The target is a DUF306 domain-containing protein from Actinosynnema, or possibly one domain of it. The site lies across neighboring strands and an adjoining loop, and the binder is a helical miniprotein of 79 residues.

Target sequence: MPRPAAMTRLLLLAFLLTACGHAPASEPPPPRGAFTATAATSQGEPRPFAPGTEVRATFTDDGRLVVHGGCNTLSGQVDAGGGELTLTEPSTTEMACDDPRTEQDRFLTALLTATPTWRLDGDTLHLTTQDAGLTLTRD

Starting binder: QPPYNKPFKDFEDFIRMMEQFAKDFQLDSEEDKEFLAYAKSPEGKKVLEEYKRQGGPPDFVEFWSYLREKFREYKRRRQ

The two are predicted to dock like this:
Amino acid sequence: MPRPAAMTRLLLLAFLLTACGHAPASEPPPPRGAFTATAATSQGEPRPFAPGTEVRATFTDDGRLVVHGGCNTLSGQVDAGGGELTLTEPSTTEMACDDPRTEQDRFLTALLTATPTWRLDGDTLHLTTQDAGLTLTRD
Amino acid sequence: QPPYNKPFKDFEDFIRMMEQFAKDFQLDSEEDKEFLAYAKSPEGKKVLEEYKRQGGPPDFVEFWSYLREKFREYKRRRQ
């Protein structure tokens, strides 16, 4: 029995197996496709959509976000990593509309350029910042 | 997920929409919990009847705002 040190080394190997218990970070796949907005909040209160409008967001296969806000269209490159939407080089059309549609454009632009957190729960996409939120349902 | 822009039918329908809204936006502060409890109480139903007598439309956002103001009045009177 010339290997009493081998028993001690076997215990160290068992300790190493325990140390490999870190699961790799699970990153949810980014949102893809078309969504229609269903509800909004501002300052912890419900926010109405401008009458006669439908807010749509499309996450394109080439990594763009296109948002039809009911008056103007906001678009840009989007990264969804880390549970946050980062919109880079955003551009918007500049149509003049009535006050409710103009205010809706401002709300959507403010939300989407503030690096909102996102969560996809089944077909419902949740976008939130400290002061605002939007829910959308997949088309 | 039905939009919140449809008229609510009655008090029970409003409360259902309100609970779903609170879930969707994680309204779970102490004041939010107190407001939800106020809305679900007999006082919330009385507030809806008053709102309707004043000609308030069955709009989710408009009644939510009216109800929130009545809740804040109630709390101020308790100081």

At the outset, the binder's first helix lays Phe21 and Phe25 against the strands around target Ala39 and Thr41, with Asp24 beside target His126. Its fourth helix meets the loop that carries target Glu45, Pro46 and Pro48. All structures here are computed, and every statement about binding is a prediction drawn from a modeled interface, not a measurement.

## Mutant 1: position 61

In silico, the affinity of p.Val61Ala declines relative to the starting design. Binder Val61, in the fourth helix, rests on target Pro46 and Pro48, and with alanine the binder finds no reliable pose. A lone methyl group is probably too short to fill the space against these rings. Valine stays.

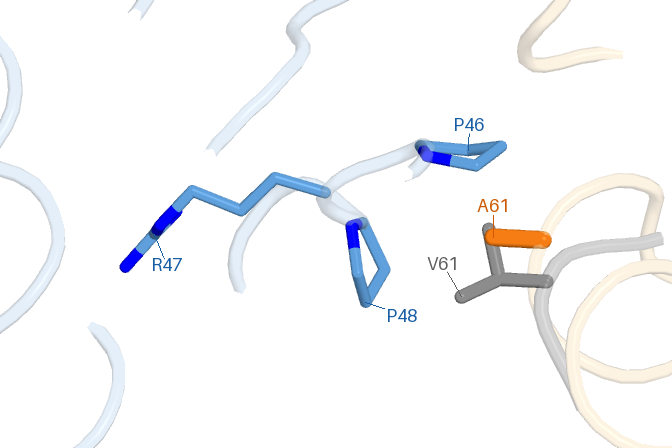
The p.Val61Ala replacement near target Pro46, Arg47 and Pro48, with the old side chain gray, the new one orange and target residues blue. These views use one predicted model apiece and draw its polar contacts as dashes; the text goes by what most predictions agree on, which may be fewer bonds.

## Mutant 2: positions 8 and 13

For p.Phe8Pro + p.Asp13Glu, predicted binding is essentially flat. Neither binder position, one in the N-terminal loop and one in the first helix, holds a lasting contact with the target before or after. The pair is not kept.

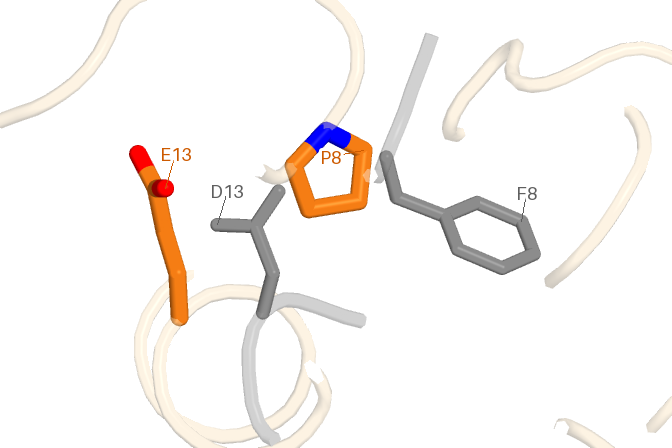
The p.Phe8Pro + p.Asp13Glu replacements, with no target residue near enough to draw.

## Mutant 3: position 3

Following p.Pro3Asp, the modeled complex shows improved binding. Pro3, in the binder's N-terminal loop, only grazes target Thr38, and aspartate makes no persistent contact. The contacts do not explain the gain, though removing proline may free the backbone. This mutant becomes the working design.

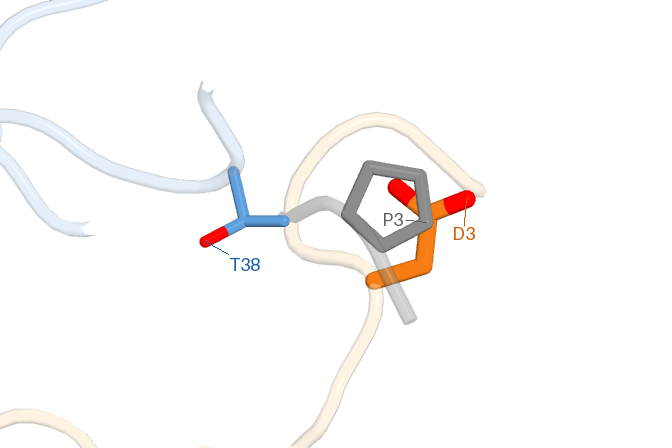
The p.Pro3Asp replacement beside target Thr38.

## Mutant 4: position 65

The replacement p.Ser65Val is predicted to hurt binding badly. Neither residue at this fourth-helix position engages the target, yet binder Phe60 loses its hold on target Pro46. The effect appears indirect: a bulkier, β-branched side chain may disturb the helix or its seating within the binder. Serine stays.

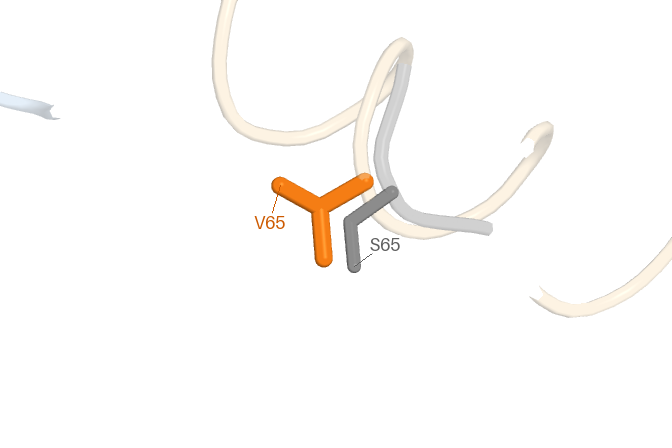
The p.Ser65Val replacement, with no target residue near enough to draw.

## Mutant 5: positions 1 and 25

The computed affinity of p.Gln1Tyr + p.Phe25Tyr falls far below that of the working design, and no dependable pose emerges. Binder Gln1 only brushes several target threonines, whereas Phe25 covers target Ala39, Ala40, Thr41, Gly133, Leu134 and Thr135. An added hydroxyl could crowd that patch or be buried without a partner, but the two replacements cannot be separated. Both are dropped.

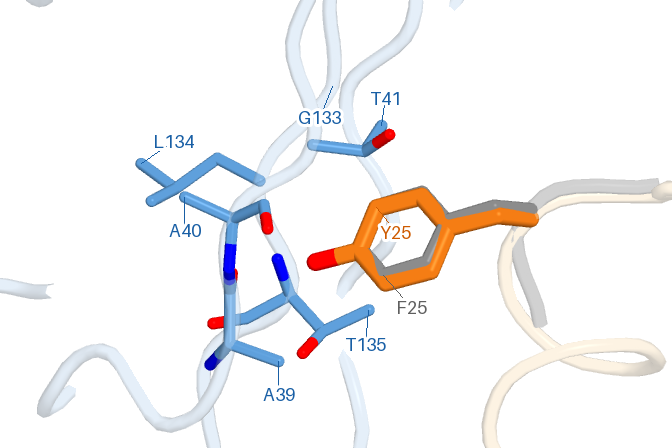
The p.Phe25Tyr replacement, laid onto the earlier pose, against target Ala39 to Thr41 and Gly133 to Thr135.

## Mutant 6: positions 1 and 68

With p.Gln1Gly + p.Arg68His, predicted binding is sharply down. Binder Arg68, in the fourth helix, forms a salt bridge with target Glu45, while the mutant has no well-defined placement. Histidine is shorter and mostly uncharged, so it would replace that bridge poorly, although glycine at the terminus may also contribute. Neither is retained.

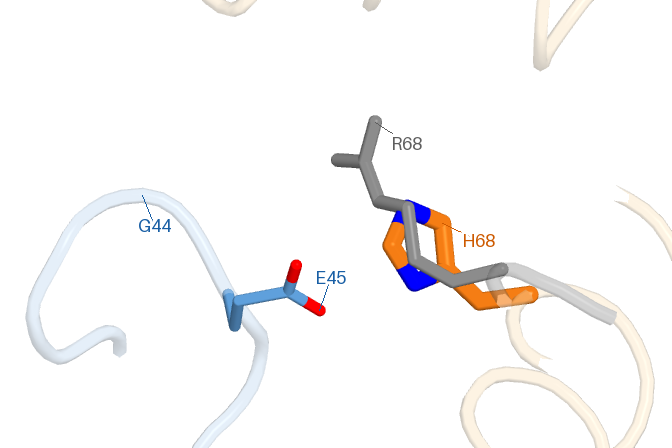
The p.Arg68His replacement near target Gly44 and Glu45.

## Mutant 7: positions 5 and 25

After p.Asn5Arg + p.Phe25His, the modeled complex shows severely impaired binding. Binder Asn5 just reaches target Thr38 and Phe49, and arginine settles against Phe49. His25 keeps target Thr41 and hydrogen-bonds to Thr135 but gives up the rest of the phenylalanine's footprint. The new contacts plausibly fail to repay the lost nonpolar cover. The working design stands.

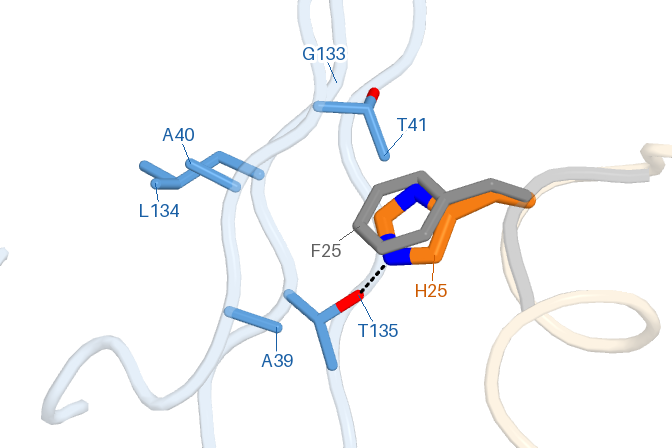
The p.Phe25His replacement facing target Ala39 to Thr41 and Gly133 to Thr135.

## Mutant 8: positions 24 and 61

The pair p.Asp24Lys + p.Val61Thr greatly weakens predicted binding and leaves the pose uncertain. Lysine reverses the charge where binder Asp24 lies against target His126. Threonine keeps the shape of Val61 but brings a hydroxyl to the target's proline rings. Like alanine, it offers less nonpolar surface, though here either replacement could be responsible. Both are discarded.

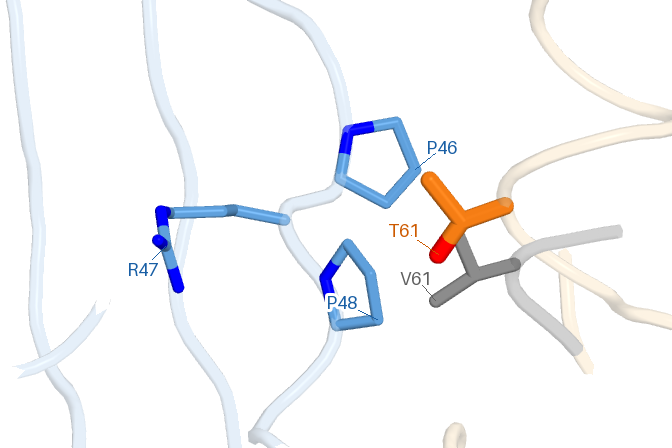
The p.Val61Thr replacement near target Pro46, Arg47 and Pro48.

## Mutant 9: positions 5 and 25

In silico, p.Asn5Asp + p.Phe25Ala has much lower affinity than the working design and no credible pose. Aspartate adds charge at a marginal contact, while alanine removes the whole ring that spans the target strands. The missing ring is the likelier cause, though it is not tested alone. The pair is set aside.

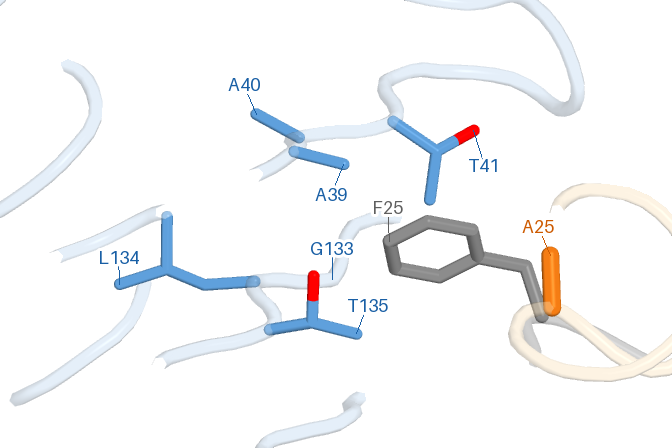
The p.Phe25Ala replacement, laid onto the earlier pose, opposite target Ala39 to Thr41 and Gly133 to Thr135.

## Mutant 10: positions 24 and 60

The prediction for p.Asp24Asn + p.Phe60Leu is a steep drop in binding, without a trustworthy pose. Asparagine removes the charge beside target His126 with little change in size. Leucine removes the aromatic face that binder Phe60, in the fourth helix, presents to target Pro46, and proline rings pair well with aromatic ones. This mutant alone cannot apportion the loss, and it is not kept.

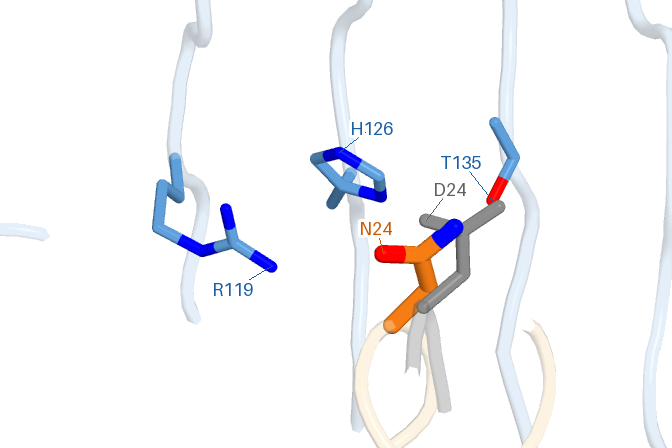
The p.Asp24Asn replacement near target Arg119, His126 and Thr135.

## Mutant 11: positions 1 and 68

Following p.Gln1Leu + p.Arg68Glu, computed binding is greatly impaired and the binder has no clear position. Leucine alters a terminus that scarcely meets the target. Glutamate puts a negative charge where Arg68 pairs with target Glu45, presumably turning attraction into repulsion, though the two effects are not separated. Neither carries forward.

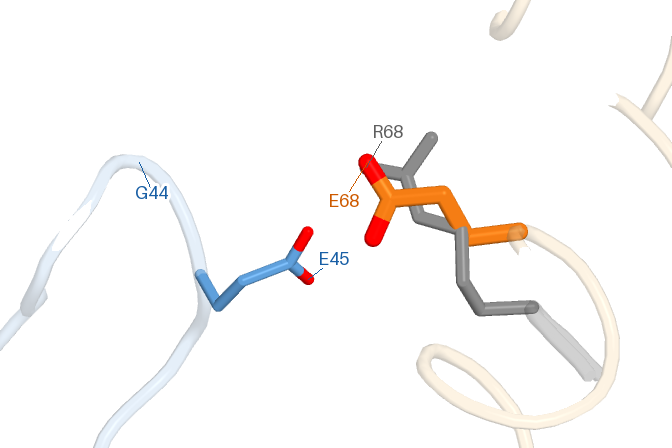
The p.Arg68Glu replacement near target Gly44 and Glu45.

## Mutant 12: position 59

The replacement p.Asp59Asn leaves predicted binding about the same. This binder loop residue, just ahead of the fourth helix, has no regular contact with the target in either form, so its charge seems to matter little. Aspartate remains.

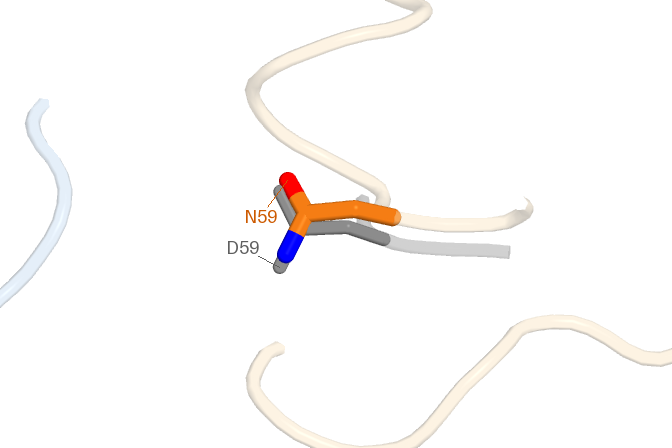
The p.Asp59Asn replacement, with no target residue near enough to draw.

## Mutant 13: positions 24 and 68

The modeled affinity of p.Asp24His + p.Arg68Gln declines steeply against the working design, with no settled pose. Histidine brings a larger side chain up to target His126, and neutral glutamine cannot form a salt bridge with target Glu45. Every mutant lacking Arg68 fares poorly, which suggests that the bridge matters, but each carries a second replacement. Both are dropped.

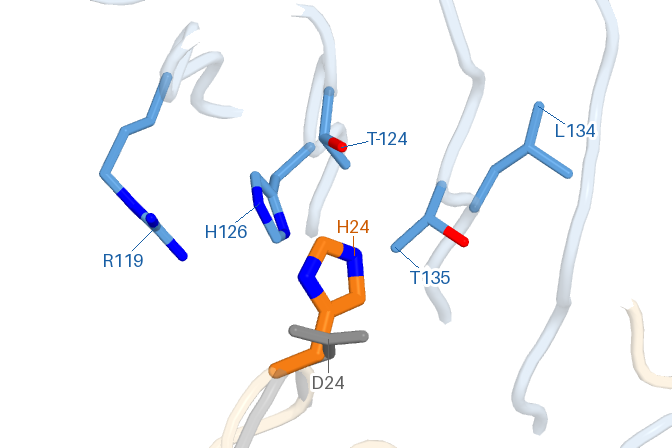
The p.Asp24His replacement, laid onto the earlier pose, near target Arg119, His126 and Thr135.

## Mutant 14: positions 2 and 21

For p.Pro2Glu + p.Phe21Trp, predicted binding is far down and the placement is unresolved. Binder Pro2 makes no steady contact, but Phe21 links target Ala39 and Thr41 on the strand with Pro46 in the loop. The larger indole may not fit that junction, although an effect of Glu2 cannot be excluded. The working design is unchanged.

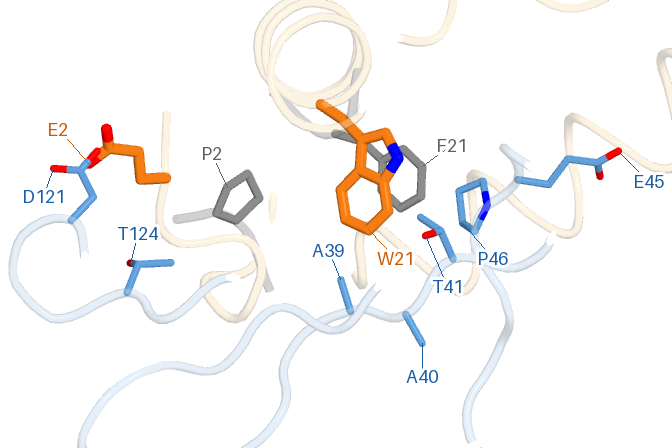
The p.Pro2Glu + p.Phe21Trp replacements, with target residues including Ala39, Thr41, Glu45 and Pro46.

## Mutant 15: positions 4 and 24

After p.Tyr4Leu + p.Asp24Asn, the modeled complex shows greatly improved binding. Leu4, in the binder's N-terminal loop, keeps the tyrosine's contact with target Ala39 and adds a backbone-to-backbone hydrogen bond with target Thr38. Binder Asp3 now rests on Thr38 too, and Asn24 extends from target His126 to Thr135. The smaller leucine may let the loop lie closer to the strand, but neither replacement can take sole credit.

Because Asn24 is accommodated here, p.Phe60Leu becomes the stronger suspect in mutant 10. Both new replacements join Asp3 in the working design.

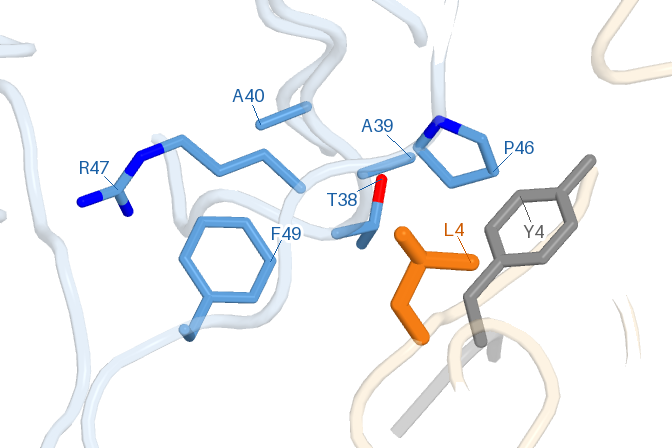
The p.Tyr4Leu replacement near target Thr38, Ala39, Ala40 and Phe49.

## Mutant 16: position 25

On its own, p.Phe25Leu is predicted to hurt binding severely. Leucine retains only target Ala39 and Thr41 from the phenylalanine's patch, and the binder shifts. Binder Leu4 moves to target Pro48, while Asn5 and Asn24 hydrogen-bond to the backbone of target Phe49 and Thr38, respectively. In exchange, Asp3 leaves Thr38, and Leu4 loses both Ala39 and its backbone bond.

Hydrophobicity alone seems insufficient. Together with the tyrosine, histidine and alanine mutants, this points to a need for a broad, flat ring without polar groups. Phenylalanine stays.

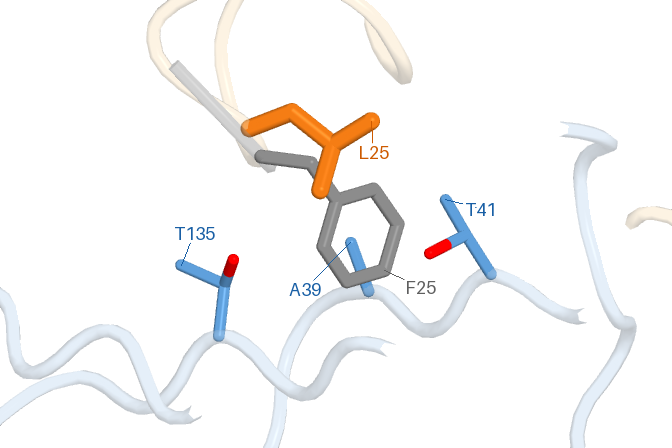
The p.Phe25Leu replacement, with the old binder laid onto the new pose, near target Ala39, Thr41 and Thr135.

## The resulting design

The best design is mutant 15, which carries p.Pro3Asp + p.Tyr4Leu + p.Asp24Asn. It is predicted to bind far better than the starting design, with a confidently modeled interface.

Final binder: QPDLNKPFKDFEDFIRMMEQFAKNFQLDSEEDKEFLAYAKSPEGKKVLEEYKRQGGPPDFVEFWSYLREKFREYKRRRQ

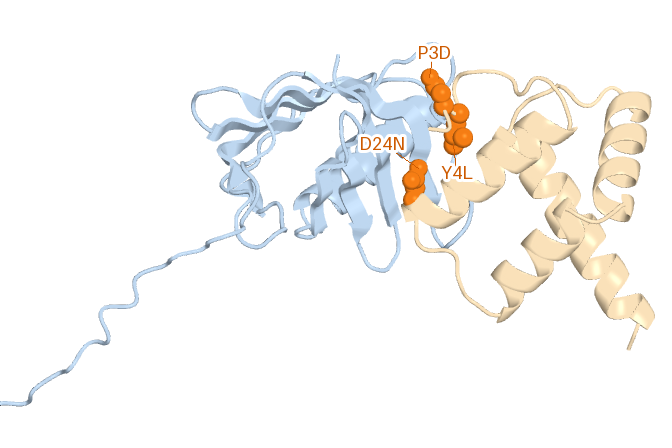
The whole final complex, with the target pale blue, the binder pale orange and the side chains that differ from the start as orange spheres.

## What the target asks of a binder

On the target strands, the predictions favor phenylalanine at binder position 25, with Phe21 reaching across to the loop. At that loop, they favor nonpolar cover of target Pro46 and Pro48, supplied by binder Phe60, Val61 and Trp64. Target Glu45 is met by a hydrogen bond from Trp64 and the long, positive side chain of Arg68. At the margins, they favor Asp3 and the combination of Leu4, whose backbone pairs with target Thr38, and a compact, neutral Asn24 against target His126 and Thr135.

The clearest changes to avoid, each tested alone, are leucine at binder position 25, alanine at 61 and valine at 65, even though position 65 holds no contact with the target. Paired replacements argue more tentatively against a polar or very small side chain at 25, a larger ring at 21, lysine or histidine at 24, loss of the ring at 60, threonine at 61 and loss of the positive charge at 68.